Designing an antibody Fv against a VRR-NUC domain-containing protein

The target is a VRR-NUC domain-containing protein from uncultured Megasphaera sp.

Target sequence: MESSIEKYFKAQCEKRGWLCLKIVSPSRRGVPDRLVIRSSARMAFVELKRPSGRLSGPQKAMIKRFKEFKVEVYVIWSKEEAHALIRRWEEEG

Starting heavy (HC) and light (LC) variable domains, each numbered sequentially: VH: EVQLQQSGPGLVKPSQTLSLTCAISGDSISKGDQYWNWIRQSPSRGLEWLGRTLNINPPANDYAVSVKSRITINPDTSKNQFSLQLNSVTPEDTAVYYCARERLGWANSDLGRALDVWGQGTMVTVSS VL: QAVVTQPASVSGSPGQSITISCTGTSSDVEDDYSVSWYQQHPGKAPKLIIYEDDDRPSGISYRFSGSKSGNTASLTISGLQAEDEANYYCSSAGYGFSFGGGTKVTVL

In silico complex, binder last:
Amino acid sequence: MESSIEKYFKAQCEKRGWLCLKIVSPSRRGVPDRLVIRSSARMAFVELKRPSGRLSGPQKAMIKRFKEFKVEVYVIWSKEEAHALIRRWEEEG
Amino acid sequence: EVQLQQSGPGLVKPSQTLSLTCAISGDSISKGDQYWNWIRQSPSRGLEWLGRTLNINPPANDYAVSVKSRITINPDTSKNQFSLQLNSVTPEDTAVYYCARERLGWANSDLGRALDVWGQGTMVTVSS
Amino acid sequence: QAVVTQPASVSGSPGQSITISCTGTSSDVEDDYSVSWYQQHPGKAPKLIIYEDDDRPSGISYRFSGSKSGNTASLTISGLQAEDEANYYCSSAGYGFSFGGGTKVTVL
């Protein structure tokens, strides 16, 4: 079952023609839940947390690893933050 | 360069409302992609986060439990400002008040959940 | 919301390295909040010097470094200079911000 924030975020991406793919990585811990593809040059991983949620050690490690590769990762803690990210991406075109 | 300029009275009588304003230059509150925070500092309690606003429509506000019943933070898109109102003040509310910008807690692309730009501070004394 | 604890003071001589600890009092041993460090000179607003445990904002000297292990974050100031004399605050971010009590650094 998807959380309400995850359902909202997925719907907002799809409304804009963006792919919002669920990522399952059996061999690697801490990989973010979603990969959003807006175009060939605009892709980012997104981890969706409830407001009381925390990043685990494996998640923090993976995020830092992605930073080394210049791979964008976003952590979203509410529907409001999801909305703000969507707006930012719309303004980027 | 982003700068935060605070204004408001430095003396407030007990039971009245403390009101402060933080003007933003070099950035825009209308973007709705940052939290705008109020923090206060006193010798007895040190630094204390009070609350924040995210200017989406309608604004999303978070308040510290200790002040939640008395606090209001409002964005003002037309003036590129945000305000603090703290009702029913007592001498315990005497402090230096700061506004500060929080980039959204997006990993690896921005400053995370940190207060990267601060206003100059406003000393507010609550006294008869 | 996590509570963080710092020593009240730390001192060092010019050129030395000092370390300030910031320990969470949360019972959660493997989950923690991101830690930031702020420098505050007397009469001035705090200034962000470390975020996300160990990253420096643009313009912050490499003499400032952060680290975290378990429930303890550390700020290290190497090559201590007179201008480093200030109060240093750690903070943990969660629903909002929780600040440590601050550490006064004295340069001898």
């Amino acid at each position: 079952m998807e959380s309400s924030i995850e359902k909202y975020f997925k719907a907002q991406c799809e409304k804009r023609g963006w792919l919002c793919l669920k990522i399952v990585s059996p061999s690697r811990r801490g990989v973010p839940d979603r990969l959003v593809i807006r175009s060939s040059a605009r892709m980012a991983f997104v981890e969706l947390k409830r407001p009381s949620g925390r990043l685990s050690g494996p998640q923090k490690a993976m995020i830092k690893r992605f930073k080394e590769f210049k791979v964008e990762v976003y952590v979203i803690w509410s529907k409001e933050e999801a909305h703000a990210l969507i707006r930012r991406w719309e303004e980027e075109g | 360069e982003v700068q935060l300029q605070q204004s408001g009275p430095g003396l407030v009588k007990p039971s009245q409302t403390l009101s402060l304003t933080c003007a933003i230059s070099g950035d825009s509150i209308s973007k709705g992609d940052q939290y705008w925070n109020w923090i206060r500092q006193s010798p007895s309690r040190g630094l204390e986060w009070l609350g924040r606003t995210l200017n989406i429509n309608p604004p999303a506000n978070d308040y510290a439990v200790s002040v939640k019943s008395r606090i209001t933070i409002n964005p003002d898109t037309s003036k590129n400002q945000f305000s603090l109102q703290l009702n029913s003040v007592t001498p315990e509310d005497t402090a230096v008040y700061y506004c500060a910008r929080e980039r959204l807690g997006w990993a690896n692309s921005d400053l995370g959940r940190a207060l990267d730009v601060w206003g100059q501070g406003t000393m507010v004394t609550v006294s008869s | 919301q996590a509570v963080v604890t710092q020593p009240a003071s730390v001192s060092g001589s010019p050129g030395q390295s000092i370390t300030i600890s910031c320990t969470g009092t949360s019972s959660d041993v493997e989950d923690d909040y991101s830690v930031s460090w702020y420098q505050q000179h007397p009469g001035k607003a705090p200034k962000l010097i470390i975020y996300e445990d160990d990253d420096r904002p643009s313009g912050i000297s490499y003499r400032f470094s952060g680290s975290k292990s378990g429930n303890t974050a550390s700020l290290t100031i190497s090559g201590l200079q007179a201008e480093d004399e200030a109060n240093y605050y750690c903070s943990s971010a969660g629903y909002g911000f929780s600040f440590g009590g601050g550490t006064k650094v004295t340069v001898l």

Every structure and effect on binding here is a computed estimate, and none has been measured.

The first mutant combines HC L54→F with LC E30→L and is expected to reduce affinity. HC L54, in CDR-H2, rests against target E80, E81 and A84, while LC E30 only grazes target G57. The mutant cannot be placed reliably. A phenyl ring may be too bulky beside the target helix, but the starting design stays as the current lead.

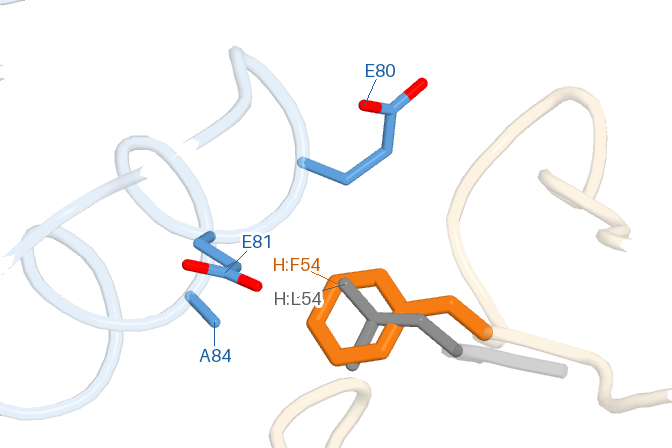
HC L54→F near target E80, E81 and A84, with the old side chain gray, the new one orange and target residues blue. Only one of the repeated predictions is pictured each time, with dashes for its possible hydrogen bonds; some don't hold up in repeat predictions, and the text doesn't count them.

HC A60→K with LC D55→W is predicted to impair binding. HC A60 sits against target E80, and LC D55, in CDR-L2, forms a salt bridge with target K67. Lysine might seem a good partner for the glutamate, but tryptophan forfeits an existing charge pair, and no dependable complex emerges.

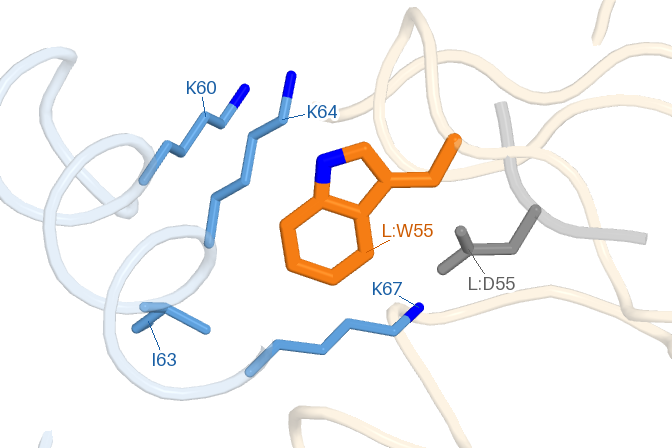
LC D55→W near target K60, I63, K64 and K67.

Pairing HC N57→P with HC W106→F is expected to enhance affinity. HC N57 has no consistent partner, whereas proline lies against target H83 and R87. In CDR-H3, the smaller phenylalanine keeps tryptophan's contacts with target Y74 and L85 and adds R88. Either change could be responsible, and both enter the current lead.

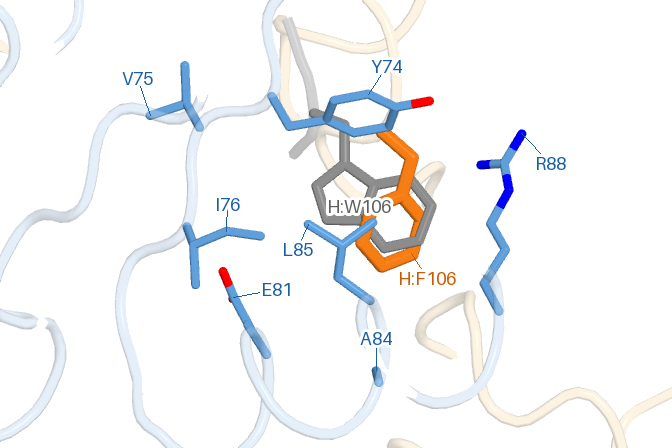
HC W106→F near target Y74, V75, I76, E81, A84, L85 and R88.

HC P57→W with LC D55→E is predicted to impair binding severely. The changes replace the compact ring against target H83 and R87 and lengthen the acid paired with target K67. With no reliable placement for the mutant, crowding by tryptophan and a misaligned salt bridge both remain possible causes.

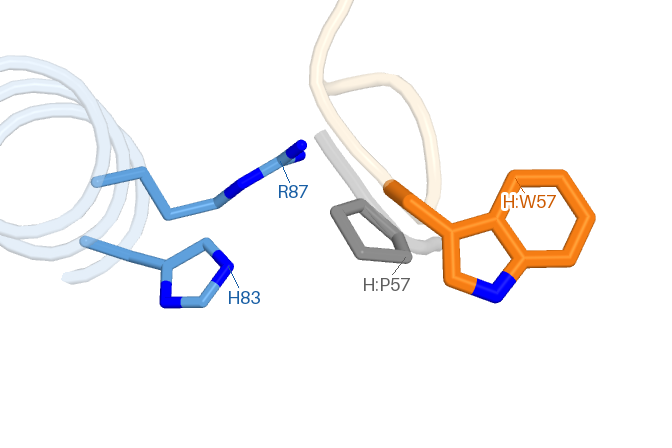
HC P57→W near target H83 and R87.

For HC L111→D with LC Y33→E, a large drop in affinity is expected. HC L111 only brushes target V73, but LC Y33, in CDR-L1, lies along target R54 and hydrogen-bonds to it. The mutant's position is uncertain. Glutamate may be a poor substitute for a flat ring even beside arginine, and aspartate brings charge near a nonpolar side chain.

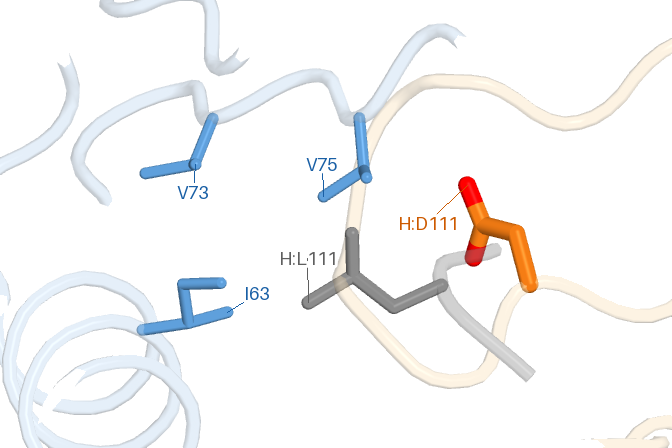
HC L111→D near target I63, V73 and V75.

HC K31→R together with HC A60→S is predicted to improve binding. The backbone hydrogen bond between HC K31 and target R87 gives way to a glancing contact, and serine stays against target E80. The gains appear elsewhere: HC F106 reaches target E81, and HC N108 pairs its backbone with that of target V73. The effect may therefore be indirect. Both changes are carried forward.

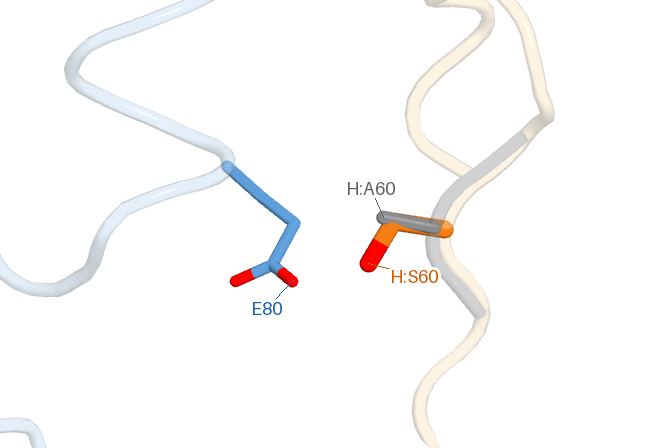
HC A60→S near target E80.

Combining HC R113→G with LC D32→E is expected to reduce affinity sharply. HC R113, in CDR-H3, lies against target W77 and forms a salt bridge with E81, while LC D32 contacts target R54. No convincing complex is found. Deleting the arginine side chain seems more disruptive than lengthening an acid, although the effects are not separated.

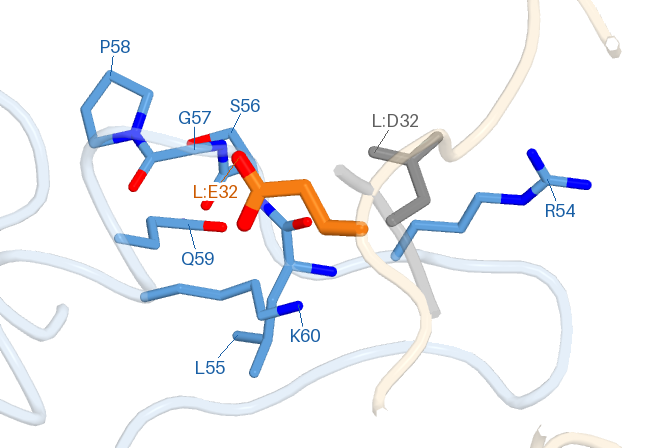
LC D32→E, superimposed on the earlier design's pose, near target R54, L55, S56, G57, P58, Q59 and K60.

The double reversion HC R31→K and HC P57→N is predicted to impair binding. Either basic residue at HC 31 just skims target R87. Asparagine, however, loses proline's contact with target H83 and scarcely reaches R87. HC F106 also leaves target L85, and new contacts from HC L54 to target E81 and from HC N108 to target V73 apparently do not compensate.

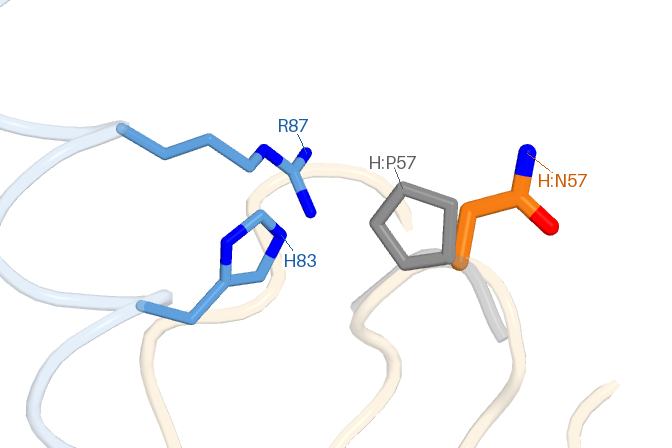
HC P57→N near target H83 and R87.

A mutant carrying HC P59→V, HC A107→I and LC Y95→P is expected to reduce affinity. Neither HC 59 nor LC 95 contacts the target consistently, before or after, and isoleucine meets target Y74 just as alanine does. Meanwhile HC F106 loses target E81 and A84. Moving prolines could reshape the loops, but the contacts do not single out a cause.

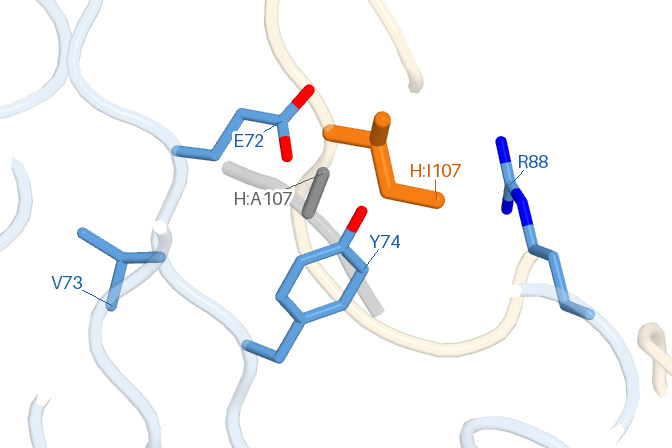
HC A107→I near target E72, V73, Y74 and R88.

With HC Y35→R, HC R113→Y and LC D31→S, binding is predicted to be much weaker. HC Y35, in CDR-H1, hydrogen-bonds to target E81, the acid that also pairs with HC R113. LC D31 has only light contacts with target L55, G57 and K60. The mutant cannot be positioned with confidence, suggesting that tyrosine and arginine cannot simply trade places around E81.

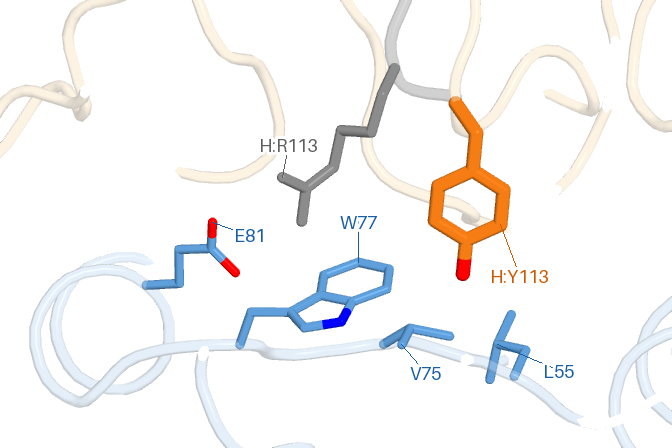
HC R113→Y near target L55, V75, W77 and E81.

HC P57→V with LC Y33→L is expected to reduce affinity greatly. Valine loses target R87 and only grazes H83. Leucine gives up tyrosine's contact and hydrogen bond with target R54, and a backbone hydrogen bond with target K60 fades to a slight touch. HC F106 also loses target A84. Nonpolar character alone seems insufficient to replace these rings.

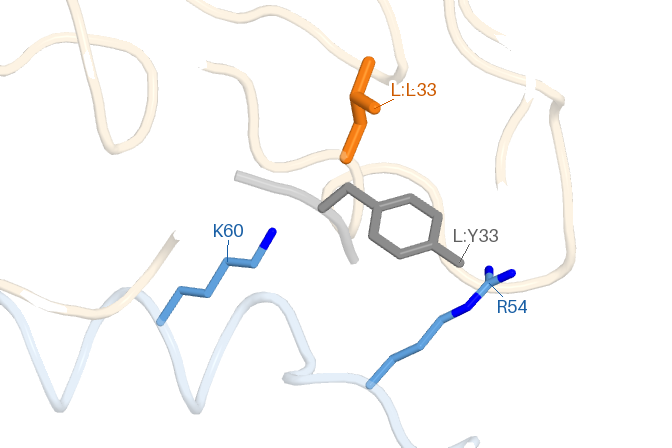
LC Y33→L near target R54 and K60.

Together, HC R31→K, HC F106→W and HC R113→N are predicted to impair binding markedly, and the mutant has no trustworthy placement. In the current lead, HC F106 nestles among target Y74, I76, E81, A84, L85 and R88 and makes backbone hydrogen bonds with Y74 and V75. Since the starting design accommodates both the lysine and the tryptophan, suspicion falls on losing HC R113 and its contacts with target W77 and E81.

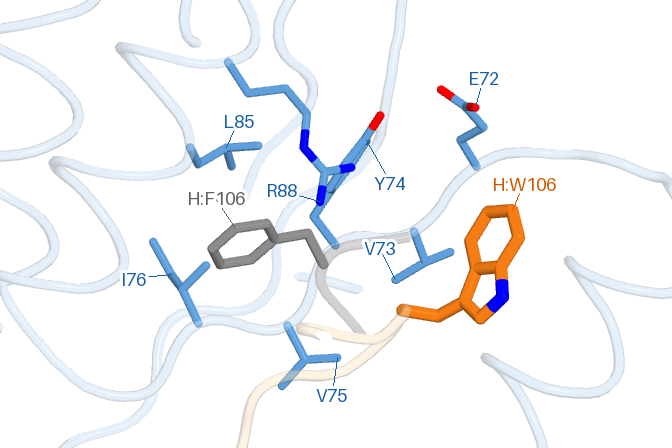
HC F106→W, superimposed on the earlier design's pose, near target E72, V73, Y74, V75, I76, L85 and R88.

HC I56→Y with LC D32→W is expected to reduce affinity substantially. Tyrosine keeps isoleucine's contacts with target E80 and H83 but loses A84, while tryptophan abandons target R54 and hardly reaches K60. LC Y33 gains target L55, but HC P57 loses target R87, and HC F106 loses target E81 and A84. The larger rings may keep neighboring residues from settling against the helix.

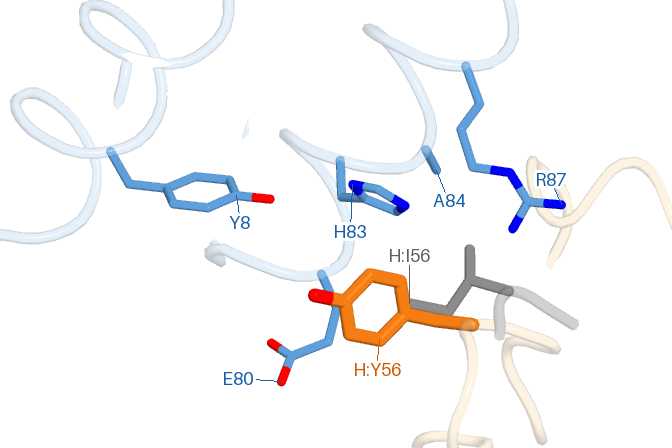
HC I56→Y near target Y8, E80, H83, A84 and R87.

For HC P57→N with LC E30→G, the prediction is a large impairment of binding. Asparagine holds neither of proline's partners, target H83 and R87. LC E30 has no regular partner, and glycine only brushes target K60. HC N108 gains target V73, but HC R103 comes close to target R88, a potentially repulsive pairing. Every replacement of HC P57 has accompanied a setback, though always alongside another change.

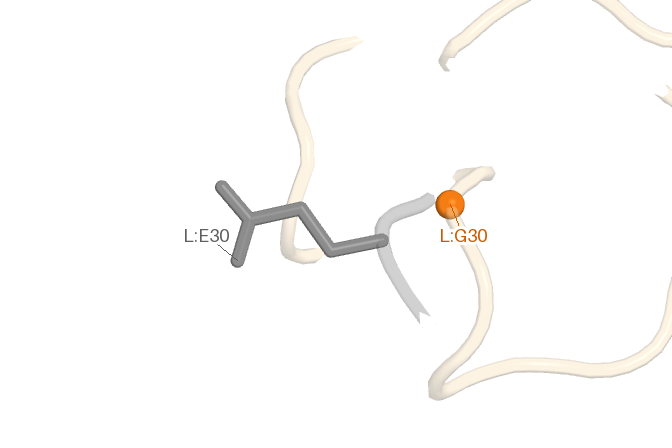
LC E30→G, with no target residue close enough to be drawn.

The CDR-H3 changes HC A107→I, HC L111→I and HC G112→Y are expected to enhance affinity. The Fv shifts on the target, and HC I107 trades alanine's contact with target Y74 for K67, E72 and V73, including a backbone hydrogen bond with V73. HC Y112 covers target L55 and W77, which glycine does not reach, while HC 111 remains without a steady partner. HC R113 gains hydrogen bonds to the backbone of target P51 and G53, and LC E52 gains a backbone hydrogen bond with target K60. These apparently outweigh HC F106 losing target I76 and E81 and HC N108 losing target K67. Because HC A107→I also occurs in an unsuccessful mutant, any benefit from it probably depends on context. All three changes are kept.

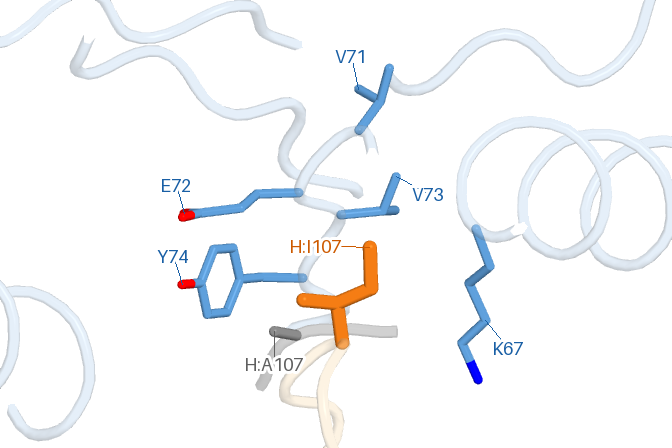
HC A107→I near target K67, V71, E72, V73 and Y74.

This mutant is the best overall, with a confidently modelled interface and far better predicted binding than the start. It carries HC K31→R, N57→P, A60→S, W106→F, A107→I, L111→I and G112→Y, with the LC unchanged.

Final sequences: VH: EVQLQQSGPGLVKPSQTLSLTCAISGDSISRGDQYWNWIRQSPSRGLEWLGRTLNIPPPSNDYAVSVKSRITINPDTSKNQFSLQLNSVTPEDTAVYYCARERLGFINSDIYRALDVWGQGTMVTVSS VL: QAVVTQPASVSGSPGQSITISCTGTSSDVEDDYSVSWYQQHPGKAPKLIIYEDDDRPSGISYRFSGSKSGNTASLTISGLQAEDEANYYCSSAGYGFSFGGGTKVTVL

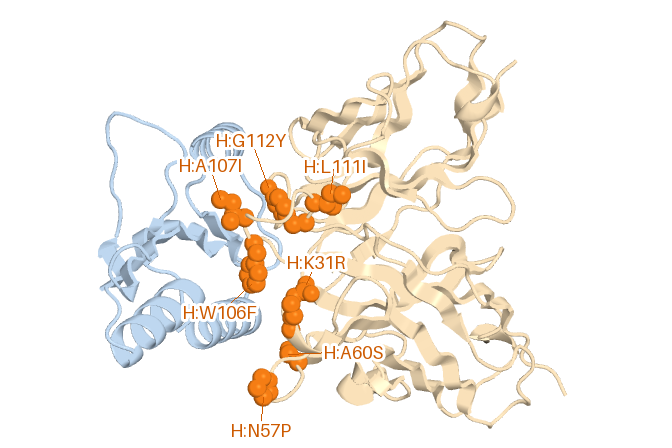
The final complex, with the target pale blue, the binder pale orange and side chains that differ from the start as orange spheres.

The predictions favor a CDR-H3 that pairs its backbone with the target strand at V73 and V75 and covers the surrounding surface. That means phenylalanine at HC 106 against target Y74, A84, L85 and R88, tyrosine at HC 112 against target L55 and W77, and, in this setting, isoleucine at HC 107. Arginine is favored at HC 113, where it ends up contacting target W77 and the backbone of P51 and G53.

Along the target helix from E80 to R88, the preferred side chains are small or medium-sized: HC L54, I56, P57 and S60. HC Y35 supplies a hydrogen bond to target E81, and HC D33 pairs with target R88. On the light chain, acids suit the target's basic residues, with LC D32 meeting R50 and LC D54 and D55 serving K60 and K64.

The predictions argue against bulky aromatics at HC 54, 56 or 57, and against replacing HC R113, LC D55 or LC Y33, although that tyrosine is not among the main contacts after the shift. Since every mutant combines changes, these preferences are inferences, best supported where they recur with different partners.